# Side-chain swaps in a nanobody against GTP pyrophosphokinase YwaC

An aspartate set among leucines on a helix marks the site considered here on the GTP pyrophosphokinase YwaC from Eubacteriales. The surrounding surface mixes hydrophobic and charged side chains from helices, strands and loops.

Target sequence: MVFYEENKKKQDVFVENVQKRTEALVTAGNILMRKRKTGKMKEECNLVKEDSFEQKKKQIEQELEESGLKNIYSEVIWDIIPEINEVSRRISAECGRQVMDNVTWRIKSPESIANKLRRKNREISLDCALRTLNDMAGIRVVCPFQDDVYRMAKAIRKLPGLKVIKVKNYISHPKASGYRSIHVIVEALHNEETVRVEIQVRSVAMNYWAILDHQLCYKNERKETEKLRRELKACSIDIAEIDKRFLKLRKQIEKL

Starting binder, a 120-residue nanobody (VHH): EVQLVESGGGVVQPGGSLRLSCAASGFRFFFFGMSWVRQAPGKGPEWVSSISHFGSEILYADSVKGRFTISRDNSKNTLYLQMNSLRPEDTALYYCAKEGLYEPGVLDYSSQGTLVTVSS

Predicted starting complex, target first:
């Protein structure tokens, strides 16, 4: 009896202490949110000079190397890729043909991180990248046909152990540049922590345009003219029509 | 499991200094923003300071700005608060808390606290 009553008293004290800490954390968190909102308003007008850009890029590179963040992203990616391969095998068996041409992955480079933050007019830092970018770890799935893109994207969204945060359909609503893809942003649980991964699902045709757009604009990133951008978009439209024509041909062949 | 263990509290005279430490284990420390929170006897909780993953954003409550310095050492999984020019109104239970990764402003775990007493 005495032992039981002493344990009950310890439980009651423990519960009360947890409740007080929880309330304190909520209150403090609300104050922190207000402080961050005010701070962002004060910092909105700073332009990044090119020489400080190189310094910030090198700082990101050093922090990535020292933190081991690349290893975390690599581990998460290699948790997901076998599941994508299994989905592809199952759907390919059902369809009687291969529905995935390849799957690749990458961890965003320091240069790509810095450039994306600069284009978004955001602080060029690894801190900002971790808070705001969904594509630090990326997986790319390439499918022969546009309907295979939808099949694979649908199945990836149902993978156990992945929480779908957002789906961006750039096939039905292409970017202004002409970029087409489906982006599935997921959170994966890894070592009791949640990590975001962007899974891009494309047809071979969509991937062809995206690769060439990147190569043609890489060396000319600051000197690109509107005329060149219009031509790249026109190519995207033509490629999308060819993609649809091949889909139609495959469906006709399957009816024979 | 997440553990935050603080140290460095004690009794100090007005105008004195203390350095608080918070040792982290059971999670990837650099992956999270960190904060100091305090609660004076009989008063509501007060956010004191926050530091981002690699220290590019550092924030202070107005009541401590210029007197307190937050820092972190990601290689040692340790958060620090250097408290200078201490005043009697800084007397409180101080605890460290970790921020959720994708939920800015949500503090999802804290230490037990260390008492700081500023009195003559």
């Amino acid at each position: 009896m005495v032992f039981y009553e002493e344990n009950k008293k310890k439980q009651d004290v423990f519960v009360e202490n947890v409740q007080k800490r929880t309330e304190a954390l909520v209150t403090a968190g609300n104050i922190l949110m207000r402080k961050r909102k005010t701070g962002k308003m004060k910092e909105e007008c700073n332009l990044v000079k090119e020489d400080s850009f190189e310094q910030k890029k090198k700082q990101i590179e050093q922090e990535l190397e020292e933190s081991g963040l690349k290893n975390i992203y690599s581990e998460v990616i290699w948790d997901i890729i076998p599941e994508i391969n299994e989905v592809s095998r199952r759907i390919s068996a059902e369809c009687g043909r291969q529905v995935m041409d390849n799957v690749t992955w990458r961890i965003k480079s320091p240069e790509s991180i810095a450039n994306k933050l600069r284009r978004k007019n955001r602080e060029i830092s690894l801190d900002c990248a971790l808070r705001t970018l969904n594509d630090m770890a990326g997986i790319r799935v390439v499918c022969p046909f546009q309907d295979d893109v939808y099949r694979m994207a649908k199945a990836i969204r149902k993978l156990p152990g992945l929480k779908v945060i957002k789906v961006k359909n750039y096939i039905s609503h292409p970017k202004a540049s002409g970029y087409r893809s489906i982006h599935v942003i997921v959170e994966a649980l890894h070592n009791e922590e949640t990590v975001r991964v962007e899974i891009q699902v494309r047809s071979v045709a969509m991937n062809y345009w995206a690769i060439l757009d990147h190569q043609l604009c890489y060396k000319n990133e600051r000197k690109e003219t509107e005329k060149l951008r219009r031509e790249l978009k026109a190519c995207s439209i033509d490629i999308a029509e060819i993609d649809k024509r091949f889909l139609k041909l495959r469906k006709q062949i399957e009816k024979l | 499991e997440v553990q935050l263990v603080e140290s460095g509290g004690g009794v100090v005279q007005p105008g004195g200094s203390l350095r608080l430490s918070c040792a982290a284990s059971g999670f990837r420390f650099f992956f999270f923003g960190m904060s100091w929170v305090r609660q004076a006897p009989g008063k509501g909780p007060e956010w004191v300071s926050s530091i981002s993953h690699f220290g590019s954003e550092i924030l202070y409550a107005d009541s401590v700005k210029g007197r307190f310095t937050i820092s972190r050492d990601n290689s040692k999984n340790t958060l620090y608060l250097q408290m200078n020019s201490l005043r009697p109104e800084d007397t409180a239970l101080y605890y460290c808390a970790k921020e959720g990764l994708y939920e800015p402003g949500v503090l999802d775990y804290s230490s037990q606290g260390t008492l700081v007493t500023v009195s003559s």

All structures and changes in binding described here are computed, not measured in the lab. Residues are numbered sequentially along each chain, not by an antibody scheme. Each variant makes one swap in the best design so far, beginning with a nanobody that cannot be placed reliably on the target.

## 1. H53W

The swap H53W, in the binder's CDR2 loop, gives a poorer predicted binder than the starting design. Tryptophan replaces a small polar ring with a larger, more hydrophobic one. Neither design has a dependable pose, so contacts cannot explain the decline, and H53 stays.

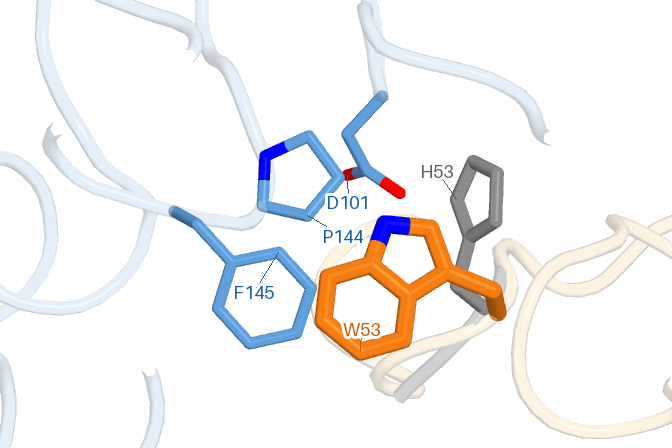
H53W near target D101, P144 and F145, with the old binder laid onto the new pose, the old side chain gray, the new one orange and target residues blue. Each close-up shows one of several predicted models, with close polar atoms joined by dashes; the text follows the consensus of the predictions, so the two can differ.

## 2. F31I

With F31I in CDR1, the variant underperforms the starting design in silico. The position remains hydrophobic but trades a flat ring for a side chain that branches next to the backbone. The binding mode is uncertain before and after, leaving the cause open, and the swap is dropped.

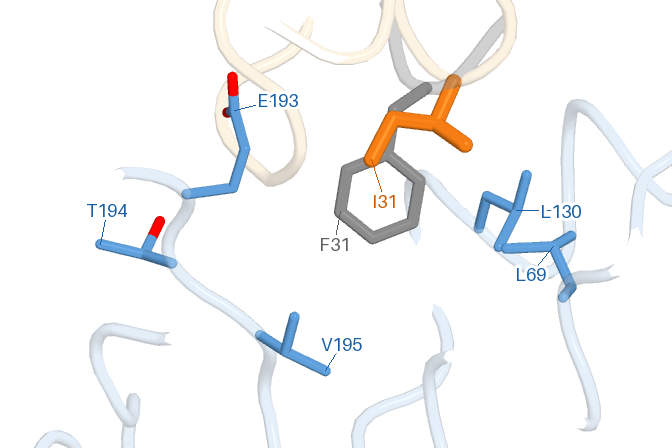
F31I with target L69, L130, E193, T194 and V195.

## 3. F30Y

F30Y, also in CDR1, leaves predicted affinity about the same. Tyrosine keeps the aromatic ring and adds a hydroxyl, but the nanobody still does not settle on the target. F30 is retained.

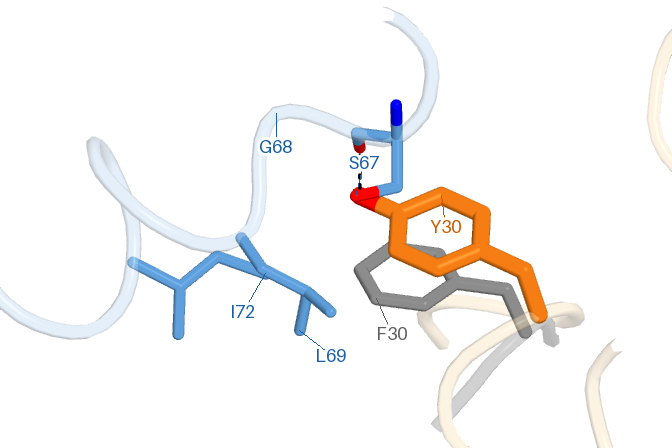
F30Y with target S67, G68, L69 and I72.

## 4. F54R

Predicted affinity is lower with F54R in CDR2. A flexible, positively charged side chain replaces a hydrophobic ring, though neither model offers trustworthy contacts to interpret. The starting design remains the best so far.

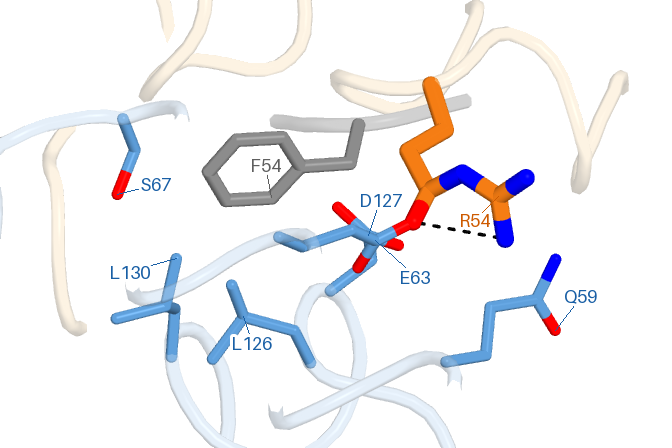
F54R with target Q59, E63, S67, L126, D127 and L130.

## 5. R28T

The CDR1 swap R28T yields a far better predicted binder. Where the R28 design has no defined placement, this variant adopts a clear pose, with binder T28 hydrogen-bonding to target E193 through both its backbone and its side chain.

Arginine might seem the natural partner for a glutamate. A plausible reading is that the shorter threonine lets the loop approach closely enough for its backbone and hydroxyl to reach the carboxylate. R28T is carried forward.

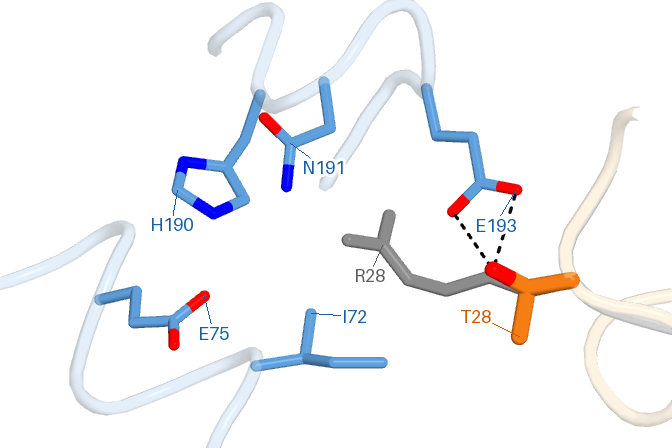
R28T with target I72, E75, H190, N191 and E193.

## 6. F30L

Made on the R28T design, F30L is expected to give a much weaker binder. Binder F30 rests against target S67, L69 and I72, and with leucine the pose becomes unreliable. This largely hydrophobic patch seems to need the breadth of an aromatic ring. That fits the neutral result for tyrosine, although that swap was made in a design without a settled pose. F30 stays.

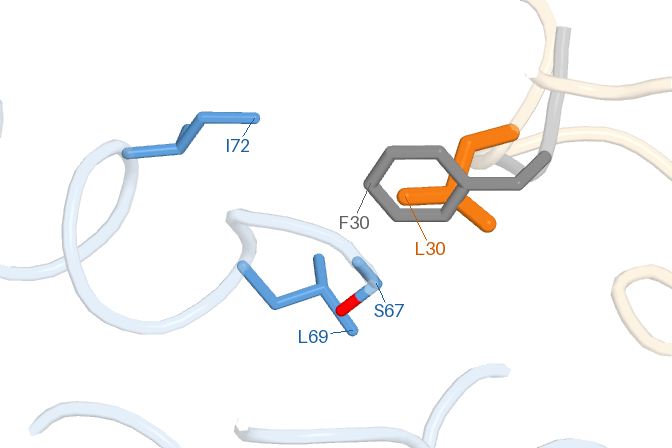
F30L with target S67, L69 and I72.

## 7. Y102D

Y102D, in CDR3, lowers predicted affinity sharply. Binder Y102 lies along target strand residues T194, V195 and R196 and hydrogen-bonds to the backbone of R196. The aspartate variant has no credible placement. Although an acid could in principle pair with R196, it probably lacks the reach and packing surface of tyrosine, and the swap is discarded.

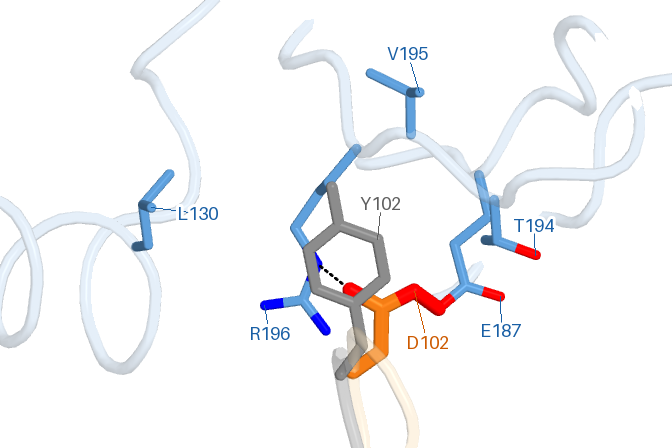
Y102D with target L130, E187, T194, V195 and R196.

## 8. F31L

The F31L variant outperforms the best design so far in silico. Binder F31 touches target L69, I72, E193 and V195, whereas L31 keeps only the contact with E193. Binder Y102 also loses its packing against target T194.

These losses do not explain the gain. Leucine may fit more easily than the bulky ring, and the earlier decline with isoleucine suggests that shape matters as well as size, though that variant still had R28. F31L is carried forward alongside R28T.

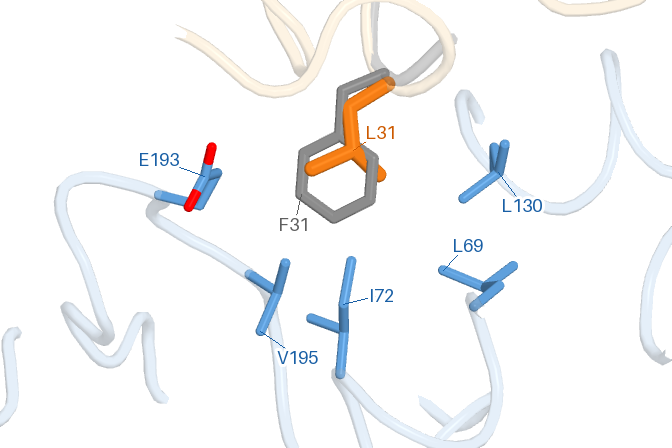
F31L with target L69, I72, L130, E193 and V195.

## 9. L59I

L59I, just beyond CDR2, makes little difference to predicted affinity. Binder L59 leans on target K35 and R36, while I59 meets target L32 instead, and binder E57 gains a salt bridge with target R131. The new contacts may simply offset the lost ones. L59 is kept.

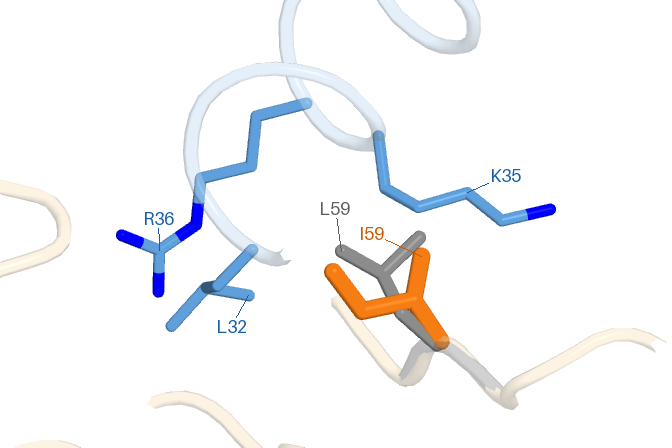
L59I with target L32, K35 and R36.

## 10. F54M

With F54M, the nanobody is a far poorer predicted binder. Binder F54 nestles among target E63, S67, L126 and D127, and its backbone hydrogen-bonds to D127, the aspartate among the leucines. Methionine leaves the complex poorly defined. It is hydrophobic too, but its flexible chain may not brace the loop as a rigid ring does. The swap is not kept.

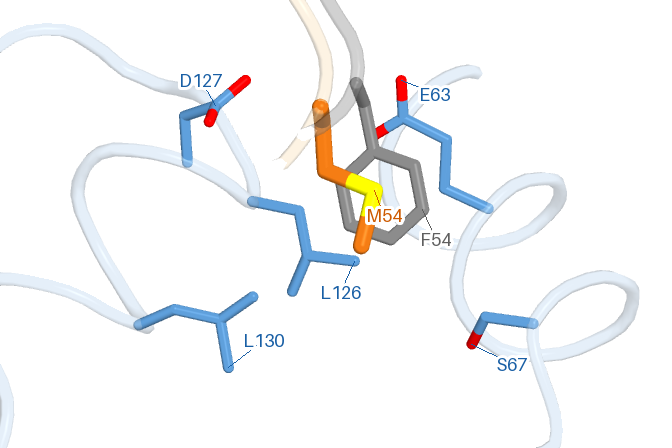
F54M with target E63, S67, L126, D127 and L130.

## 11. S56D

The CDR2 variant S56D underperforms by a wide margin in silico. Binder S56 hydrogen-bonds to target E123 and D127, and also engages D127 through its backbone and by packing. With aspartate, no dependable pose remains. The likely cause is that a hydrogen-bond donor gives way to a negative charge beside acidic target residues. S56 stays.

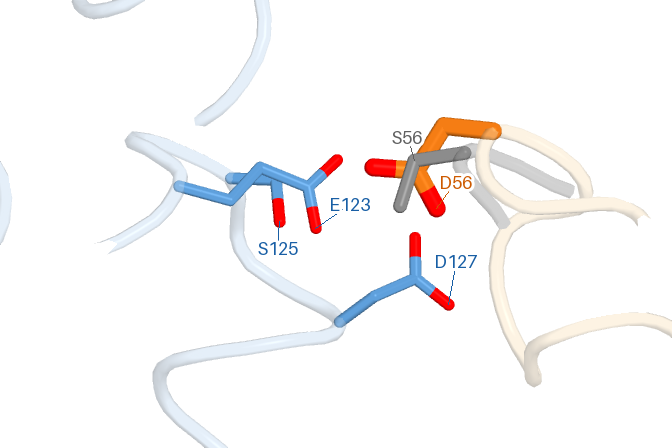
S56D with target E123, S125 and D127, the variant laid onto the earlier design's pose.

## 12. F54Y

Predicted affinity is much lower with F54Y. The phenylalanine fits against target E63, S67, L126 and D127, yet adding a hydroxyl makes the whole placement uncertain. The site may have no room or suitable partner for that group. Together with the arginine and methionine results, this suggests a preference for an unsubstituted aromatic ring, and F54 is retained.

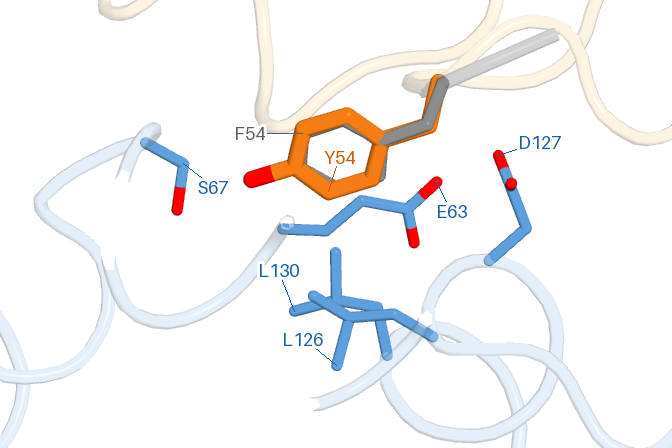
F54Y with target E63, S67, L126, D127 and L130, the variant laid onto the earlier design's pose.

## 13. F32H

The CDR1 variant F32H is expected to be a stronger binder than the best design so far. Binder F32 makes no consistent contact with the target, whereas H32 sits against target E193 and hydrogen-bonds to it. Binder L31 gains packing against target L130, while T28 loses its side-chain hydrogen bond to E193. Histidine probably helps by keeping a ring while offering the glutamate a donor. F32H is carried forward.

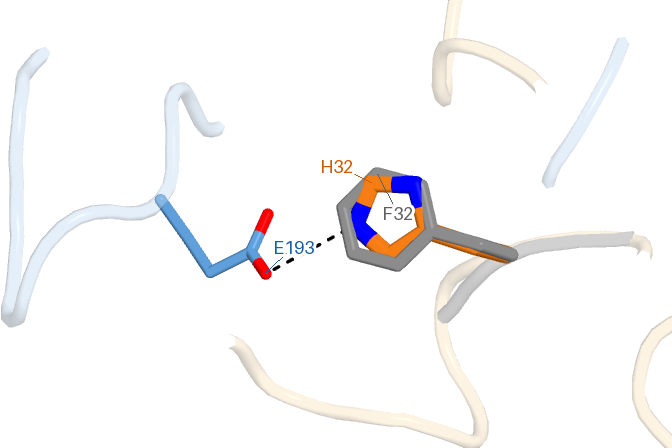
F32H with target E193.

## 14. S35L

S35L, in the strand following CDR1, performs about as well in silico as the best design so far. Binder S35 only grazes target L32. Leucine packs against it, and binder Y95 gains a contact with target R21. The added contacts bring no clear predicted benefit, for reasons they do not reveal, so S35 stays.

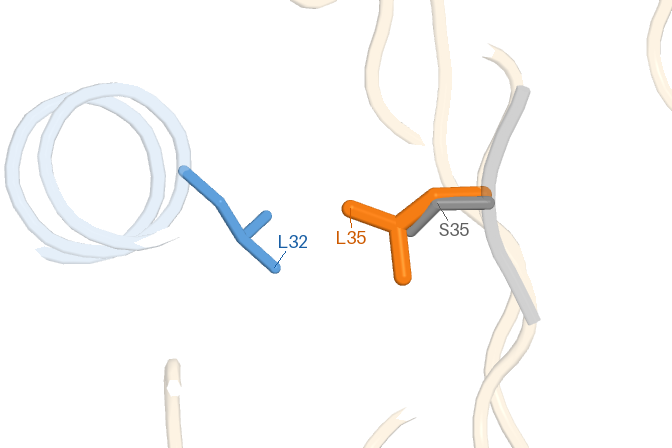
S35L with target L32.

## The resulting design and what the target favors

The best design overall combines R28T, F31L and F32H. It is a far better predicted binder than the start, and its modelled interface is moderately confident.

Final sequence: EVQLVESGGGVVQPGGSLRLSCAASGFTFFLHGMSWVRQAPGKGPEWVSSISHFGSEILYADSVKGRFTISRDNSKNTLYLQMNSLRPEDTALYYCAKEGLYEPGVLDYSSQGTLVTVSS

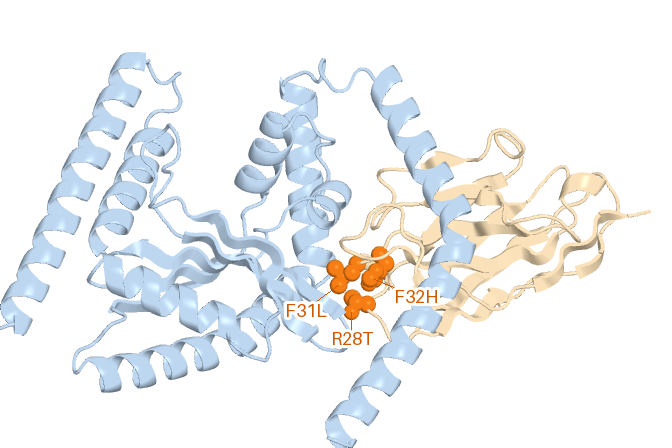
The whole final complex, with the target pale blue, the binder pale orange and the side chains that differ from the start as orange spheres.

The predictions favor compact hydrogen-bonding residues facing the target's acids. Binder H32 and the backbone of T28 engage target E193, while S52, S56 and the CDR2 backbone gather around target D127. Aromatic rings supply the packing beside them: F30 against target L69 and I72, F54 beside target L126, and Y102 along target V195 and R196. Leucine is preferred at binder position 31.

Further along the modelled interface, binder W47, L107 and their neighbors cover the target helix running through L25 to K35, and E57, D62 and E99 form salt bridges with target K35 or R36. No swap tests these binder residues, and the nearby swaps at 35 and 59 change little.

The predictions disfavor arginine at binder position 28, aspartate at 56 or 102, leucine at 30, and every replacement tried for F54, even tyrosine. Tryptophan at 53 and isoleucine at 31 also fare worse, though both were tried only before the nanobody had a defined pose.